# Fitting a helical minibinder to a Nudix hydrolase domain

An acidic protein surface poses an awkward chemical problem, because a carboxylate taken out of water needs a new partner to replace the hydrogen bonds it loses. The site considered here, on a Nudix hydrolase domain-containing protein from the Microgenomates group, mixed aspartates and glutamates with an arginine and with loops containing proline and glycine. A 90-residue minibinder faced it with two helices. All structures and binding outcomes were computed, not measured.

Target sequence: MKSSASALICWGEKILLFHRDDIPTIPDPDCWQLPGGGIEDGETPEIAVRRELTEEVSFAPAGLKFLVELKRPDQSGLSSFVYYVQVNDEEAERFKHGPGEGQEIRFFTLDEARELKLSTGLRRRMDDGLIPLLREAMRTGKFEEVTKVLNE

Starting binder sequence: VSPSSLSRRSRKILRRAYQAARYLVAAGSDDPRARRYFARKFEAAIRYFREQGDEDIARRVEADYERLGEDLGEDAERIIDDAMRLFLGE

Backbone model:
């Protein structure tokens, strides 16, 4: 098991999601999640998230910022690191599905995302009230309050 | 082609394709989920290596894809094992 790093990529009122492969041997098969993945030996969380974005969505925006470190509840000592960025129209057009990684990528409004088959963690966060916090953060550019739902 | 001459990304793409084939062999040739996953990973690998200009790799992966798609019984494990050894040193 490895710590992970993922990115909350916002474009106007939409977020970028990654569609996981549909095989039973992985967690959350066929689900949509935030782009990201495992941190490799010798990587910082920021290096890992940028590598995963390059691989999964073909673009790692320069404006990525650290948002929060979430300890895993299983006492493993492992963490999930979350980064965020708001992208402009030119940057949004640079995201392309990476070869051999998952099924597809797409920007969704928050209302559309709520209706998707989401990964377990993201579904839980949506059920715990992520959407109103994230909608406000995307409007104001201030993401501190989003961590209230992520830390749980 | 040598494992040490392939980039990290190239090796990851090849590993995923041939692991998808191994999964298809284990799941059985009539499993539509396994078949779709196998097809997606091989087609992505072939496209990637052609775009990189690695035509020898692309042709080998395409030949393996065709053989594995036709018959998963007799030579499938050998095809997979030979490719894993050739490309990945495994």
């Amino acid at each position: 098991m490895k710590s992970s790093a993922s990115a909350l990529i916002c474009w106007g009122e939409k977020i970028l999601l990654f569609h996981r492969d549909d095989i039973p041997t992985i967690p959350d098969p066929d689900c949509w999640q935030l782009p990201g993945g495992g941190i490799e030996d010798g990587e910082t969380p920021e290096i890992a998230v940028r590598r995963e974005l390059t691989e999964e969505v073909s673009f790692a925006p320069a404006g990525l910022k650290f948002l929060v470190e979430l300890k895993r509840p299983d006492q493993s000592g492992l963490s999930s690191f979350v980064y965020y960025v708001q992208v402009n129209d030119e940057e949004a057009e640079r995201f392309k599905h990476g070869p051999g990684e998952g099924q597809e990528i797409r920007f969704f409004t928050l209302d559309e995302a709520r209706e998707l088959k989401l990964s377990t963690g993201l579904r839980r966060r949506m059920d715990d009230g992520l959407i109103p916090l994230l909608r406000e953060a995307m409007r104001t550019g201030k993401f501190e309050e989003v961590t209230k739902v992520l830390n749980e | 082609v040598s494992p040490s001459s392939l980039s990290r990304r190239s090796r990851k793409i090849l590993r995923r394709a041939y692991q998808a084939a191994r999964y298809l062999v284990a799941a059985g040739s009539d499993d539509p989920r396994a078949r779709r996953y196998f097809a997606r990973k091989f087609e992505a690998a072939i496209r990637y290596f052609r775009e990189q200009g690695d035509e020898d790799i692309a042709r080998r992966v395409e030949a393996d894809y065709e053989r594995l798609g036709e018959d998963l019984g007799e030579d499938a494990e050998r095809i997979i094992d030979d490719a894993m050894r050739l490309f990945l040193g495994e």

Each mutant was made from the running best, initially the starting design, and compared with it.

1. With tyrosine in place of Arg8 and glutamate in place of Arg9, both in the binder's first helix, predicted affinity fell sharply. Arg8 had formed a salt bridge with the target's Glu40, while Arg9 had lain against its Glu55 and Pro99. The mutant could not be placed reliably, perhaps because it exchanged two positive charges for a negative one beside acidic residues.

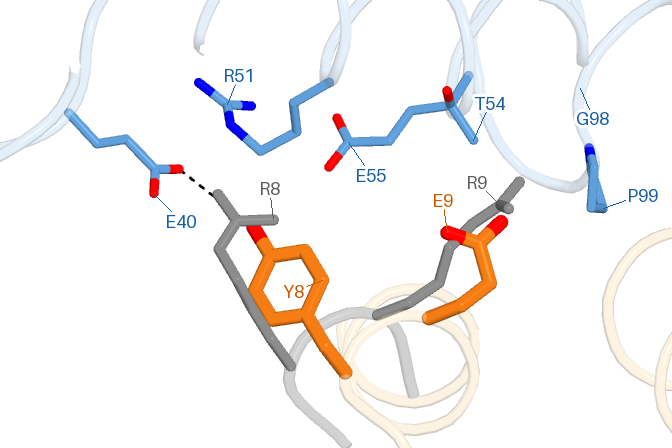
Tyr8 and Glu9 are shown with target Glu40, Glu55 and Pro99, with old side chains gray, new ones orange and target residues blue. Here and below, any dashes link polar atoms that lie close in one sampled model; the text counts only contacts that most of the models share.

2. Lysine in place of Arg8, with glutamate in place of Arg33 in the second helix, was predicted to diminish binding greatly. No dependable binding arrangement emerged. Lysine preserved the charge at position 8, but Arg33 had paired with the target's Asp22, which glutamate would be expected to repel. The lysine's own effect remained unknown.

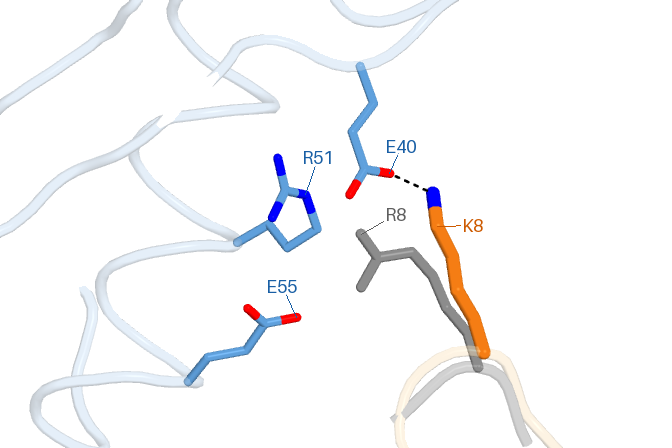
Lysine in place of Arg8 is shown with target Glu40, Arg51 and Glu55.

3. Valine in place of Ile13 and tyrosine in place of Arg16 improved predicted binding. Valine, like isoleucine, only grazed the target's Pro99. Tyrosine gave up a salt bridge to the target's Glu101, but hydrogen-bonded to that residue and rested against both it and Gly100. This closer fit may have offset the lost charge pairing, which also included the binder's Lys12 bridge to Glu101. Both mutations entered the running best.

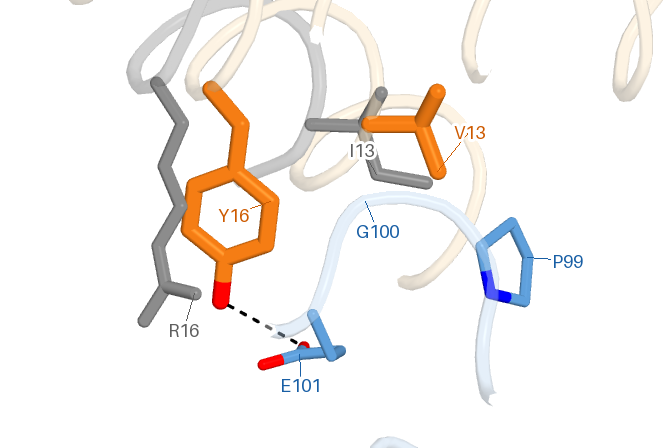
Val13 and Tyr16 are shown with target Pro99, Gly100 and Glu101.

4. Alanine in place of Arg8 and glycine in place of Arg9 ranked far worse. In the running best, Arg8 bridged the target's Glu40 and Glu55, and Arg9 paired with its Glu101 and hydrogen-bonded to the Pro99 backbone. Neither small replacement kept a lasting contact, and glycine may also have loosened the helix.

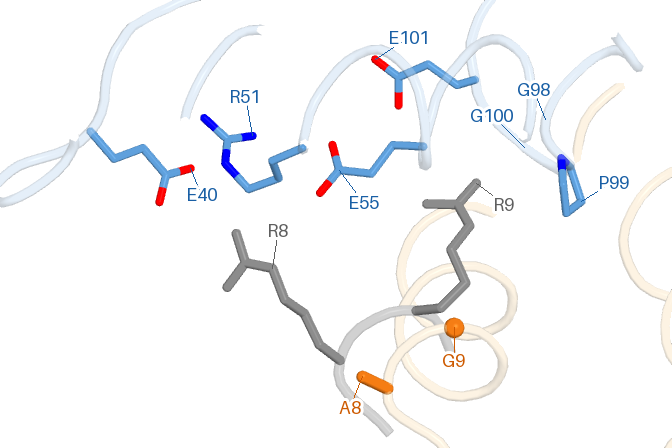
Ala8 and Gly9 are shown with target Glu40, Glu55, Pro99 and Glu101.

5. Predicted affinity rose with leucine in place of Arg9, lysine in place of Tyr16 and tryptophan in place of Tyr48. Leucine lay against the target's Glu55 and Pro99, and tryptophan took over tyrosine's contact with Pro99, whose nonpolar ring plausibly suited both. Although the Arg9 salt bridge was gone, the binder's Lys16 and Lys12 now both paired with the target's Glu101. No single mutation could be credited, and all three were carried forward.

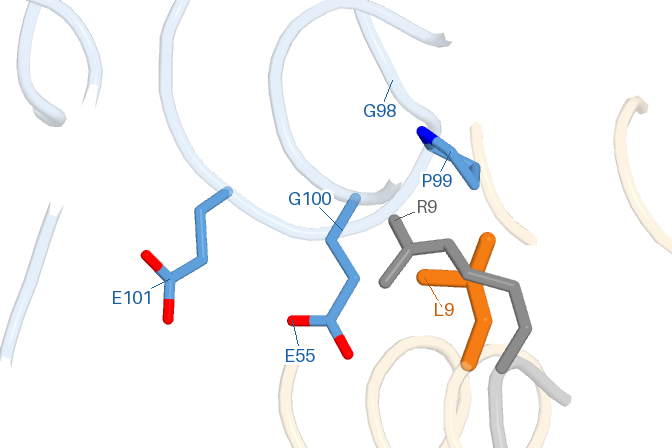
Leucine in place of Arg9 is shown with target Glu55, Pro99 and Glu101.

6. Glutamate in place of Arg8, threonine in place of Tyr37 and arginine in place of Lys41 were together predicted to be very harmful. Glu8 retained neither of arginine's salt bridges. Thr37 touched the target's Ile23 and the Asp22 backbone but no longer reached Asp21, whereas Arg41 kept lysine's bridge to Asp21 and added contacts with the target's Pro99 and Glu101. The charge reversal at position 8 seemed the likeliest cause.

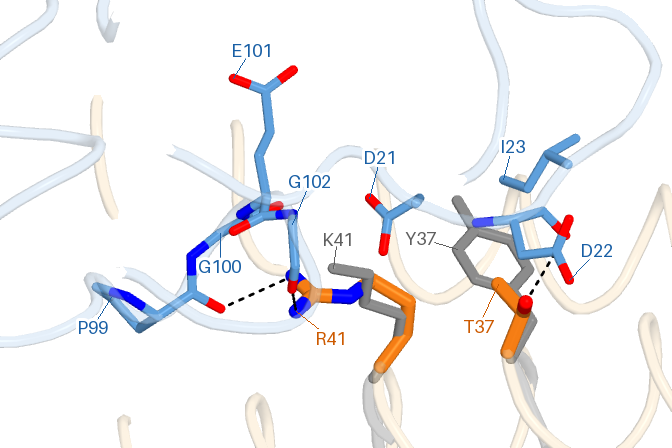
Thr37 and Arg41 are shown with target Asp21, Asp22, Ile23 and Glu101.

7. Isoleucine in place of both Tyr37 and Arg40 greatly reduced predicted binding. Ile37 still met the target's Ile23, but its other contact shifted from Asp21 to Asp22. Ile40 lost arginine's contact with the target's Gln103, suggesting that a short, branched side chain could not span the gap.

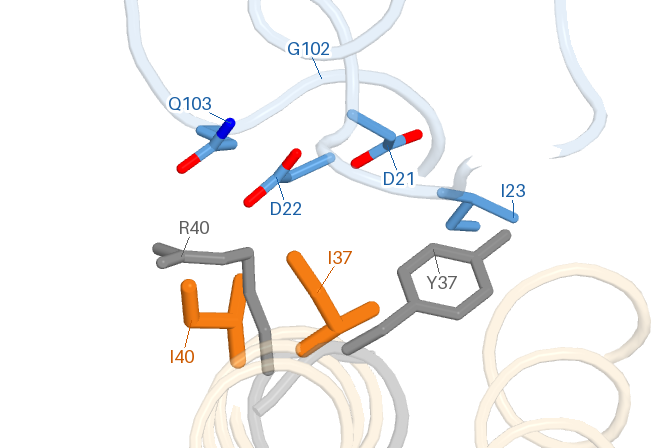
Ile37 and Ile40 are shown with target Asp21, Asp22, Ile23 and Gln103.

8. Lysine in place of Arg40 and serine in place of Ala44 left predicted binding essentially unchanged. Lysine, also long and positive, stayed against the target's Gln103 and hydrogen-bonded to its backbone. Serine bonded to the backbone of the target's Pro99, which alanine had only brushed. The new bonds may merely have replaced bonds to water, and neither mutation was retained.

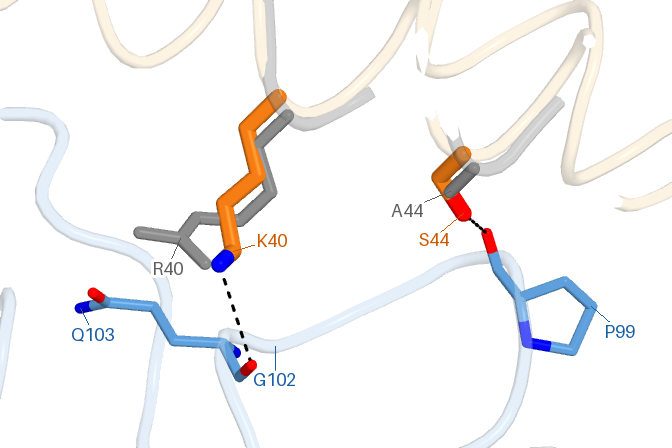
Lys40 and Ser44 are shown with target Pro99 and Gln103.

9. A mutant with methionine in place of Arg8, glutamate in place of Leu9 and glutamine in place of Arg33 ranked far worse. Its position on the target was uncertain. The neutral replacements could not reproduce the salt bridges to the target's Glu40, Glu55 and Asp22, and Glu9 put an acid where leucine had touched Glu55. Any of these changes could have contributed.

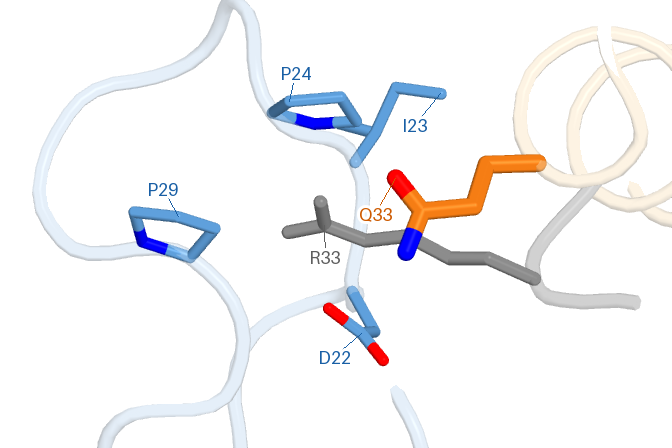
Glutamine in place of Arg33 is shown with target Asp22, Ile23 and Pro24.

10. Arginine in place of Tyr37 and valine in place of Lys41 caused a large fall in predicted affinity. The complex could not be modelled with confidence. Tyr37 had covered the target's Asp21 and Ile23, while Lys41 had bridged Asp21 and bonded to the backbone of Gly100 and Gly102. Valine's side chain cannot donate hydrogen bonds, and moving the charge one helical turn away evidently did not compensate.

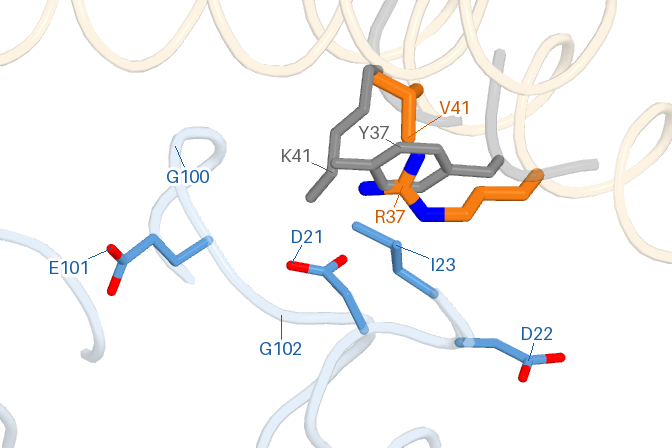
Arg37 and Val41 are shown with target Asp21, Ile23, Gly100 and Gly102.

11. Predicted binding was much reduced by glutamine in place of Arg8 and methionine in place of Val13. Glutamine, polar but uncharged, held no persistent contact. Methionine reached the target's Gly100 as well as Pro99, yet the binder's Leu9 lost Glu55 and its Lys16 lost Glu101. Either the missing charge or the added bulk may have shifted the first helix.

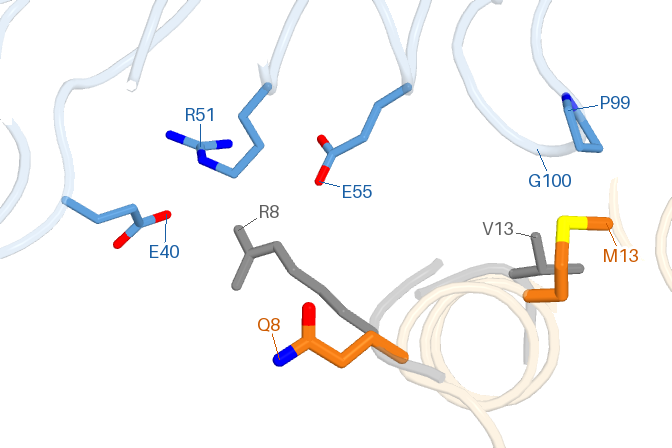
Gln8 and Met13 are shown with target Glu40, Glu55, Pro99 and Gly100.

12. Alanine in place of Ser29 and arginine in place of Lys41 were predicted to boost binding. Position 29, in a binder loop, made no sustained target contact with either residue. Arg41 gave up the salt bridge to the target's Asp21, kept the backbone bonds to Gly100 and Gly102, and settled against Glu101. The binder's Lys12 also no longer sat close to the target's positive Arg51. A better fit to the glycine-containing loop was plausible, though an indirect effect of alanine could not be excluded. This mutant became the running best.

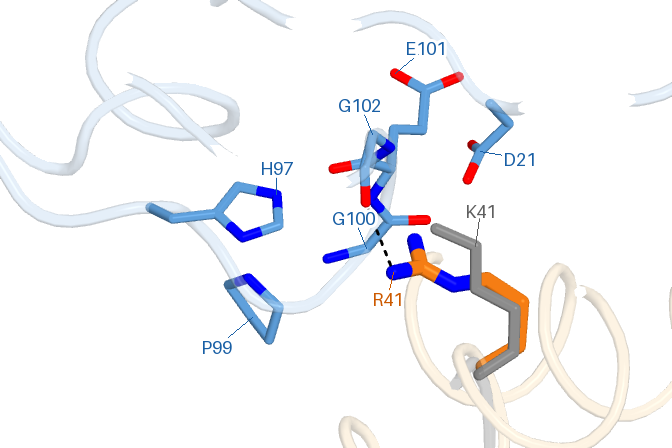
Arginine in place of Lys41 is shown with target Asp21, Gly100, Glu101 and Gly102.

13. Tyrosine in place of Arg40 and lysine in place of Trp48 were predicted to be strongly harmful. No convincing complex was obtained. Arg40 had touched and hydrogen-bonded to the target's Gln103, and Trp48 had rested on its Pro99. A flexible, charged lysine was probably a poor substitute for an aromatic face against proline, although tyrosine may have shared the blame.

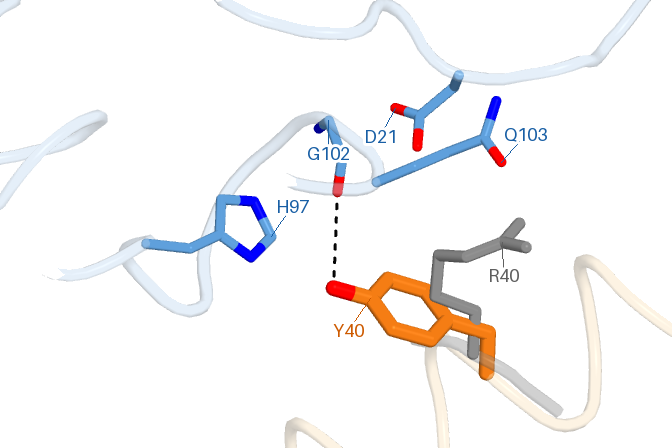
Tyrosine in place of Arg40 is shown with target Asp21 and Gln103.

14. With asparagine in place of Arg41 and glycine in place of Ala44, predicted affinity fell steeply. Neither new residue stayed in touch with the target. Asparagine can donate hydrogen bonds, but was presumably too short to reach the target's Gly100 and Gly102. Glycine removed a slight contact with Pro99 and may have weakened the second helix.

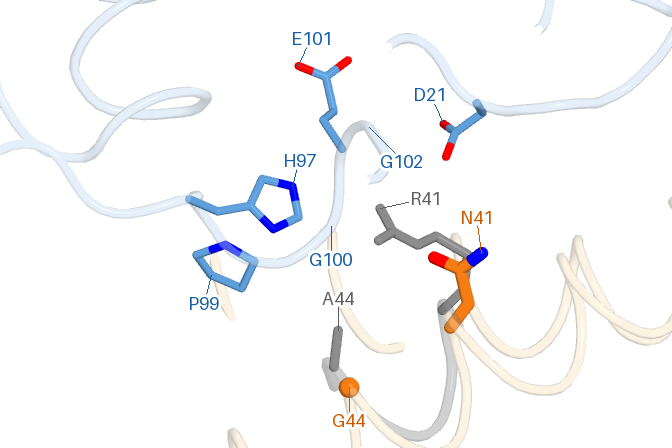
Asn41 and Gly44 are shown with target Pro99, Gly100 and Gly102.

15. Threonine in place of Val13, with tyrosine in place of both Arg33 and Arg40, ranked far worse. The binder's placement was unresolved, so only the former contacts offered clues. Threonine put a hydroxyl where valine had met the target's Pro99, and the tyrosines replaced the charged partners of its Asp22 and Gln103.

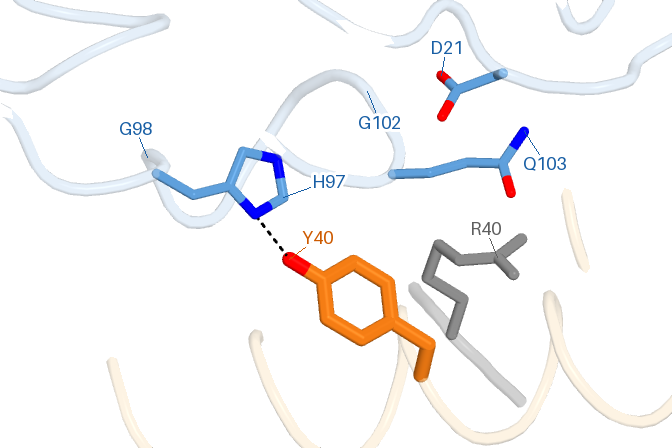
Tyrosine in place of Arg40 is shown with target Asp21, Gly102 and Gln103.

16. Phenylalanine in place of Leu9, valine in place of Lys16 and tyrosine in place of Arg40 greatly diminished predicted binding. Phe9 kept leucine's partners, while Tyr40 exchanged a hydrogen bond to the target's Gln103 for one to Asp21. Val16 touched the target's Gly100 but abandoned Glu101. Arginine, tyrosine and lysine at position 16 had each offered that carboxylate a polar partner, so its loss may have mattered.

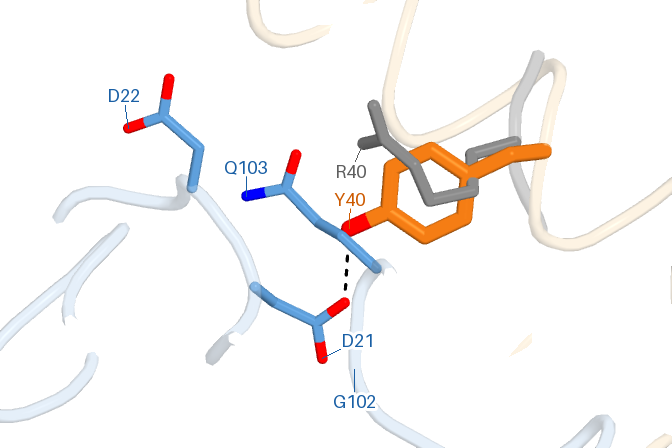
Tyrosine in place of Arg40 is shown with target Asp21, Asp22 and Gln103.

17. Alanine in place of Val13 and phenylalanine in place of Tyr37 reduced predicted binding. Alanine still touched the target's Pro99, phenylalanine still lay against its Asp21 and Ile23, and the binder's Lys16 gained a contact with Gly100. The contacts did not explain the decline.

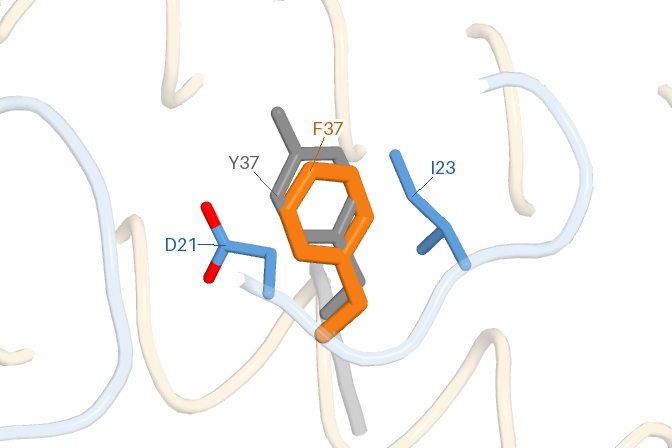
Phenylalanine in place of Tyr37 is shown with target Asp21 and Ile23.

18. Glutamate in place of both Tyr37 and Arg41 ranked far worse. No trustworthy model of the complex resulted. The mutations removed the ring beside the target's Ile23 and the hydrogen-bond donor to its Gly100 and Gly102, and the new negative charges were probably repelled by Asp21 and Glu101.

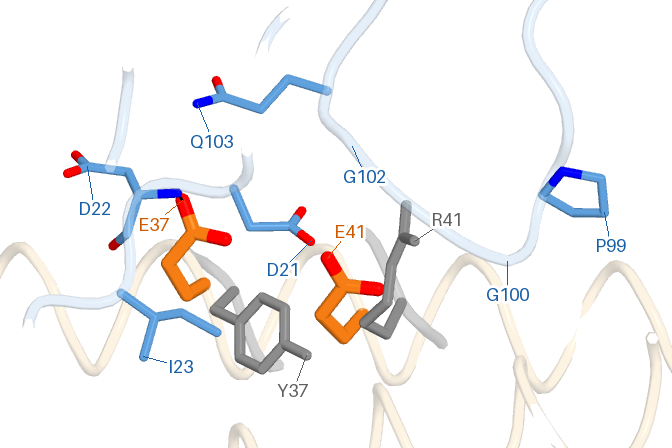
Glu37 and Glu41 are shown with target Asp21, Ile23, Gly100 and Gly102.

The best design overall was mutant 12, which ranked far better than the start and had a confidently predicted interface. It carried Leu9, Val13, Lys16, Ala29, Arg41 and Trp48.

Final binder sequence: VSPSSLSRLSRKVLRKAYQAARYLVAAGADDPRARRYFARRFEAAIRWFREQGDEDIARRVEADYERLGEDLGEDAERIIDDAMRLFLGE

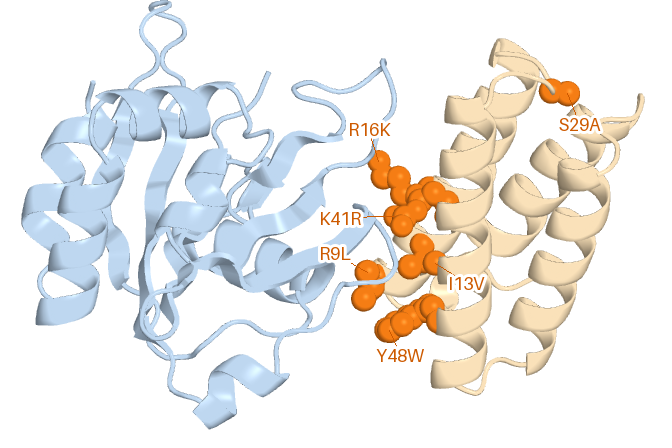
The final complex is shown with the target pale blue, the binder pale orange and the side chains that differ from the start as orange spheres.

Overall, the predictions favored long, positive side chains facing the target's acids. On the binder's first helix, Arg8 paired with Glu40 and Glu55 despite the nearby Arg51, Lys12 with Glu55 and Glu101, and Lys16 with Glu101. On the second, Arg33 paired with Asp22, Arg41 bonded to the backbone of Gly100 and Gly102, and position 40 reached Gln103 with arginine or, in one comparable mutant, lysine.

They also favored nonpolar surfaces around the target's Pro99, supplied by the binder's Leu9, Val13 and Trp48. The binder's Tyr37 covered the target's Asp21 and Ile23, and its Tyr23, never varied, rested on Pro24 and Thr25.

The predictions disfavored glutamate at binder positions 8, 9, 33, 37 and 41, short side chains at 40 and 41, and tyrosine at 40. Every mutant that replaced Arg8, Arg33 or Tyr37 ranked worse. Because mutations always came in groups, these preferences were inferences, but together they described a binder with positive charge within reach of the carboxylates and hydrocarbon against the proline.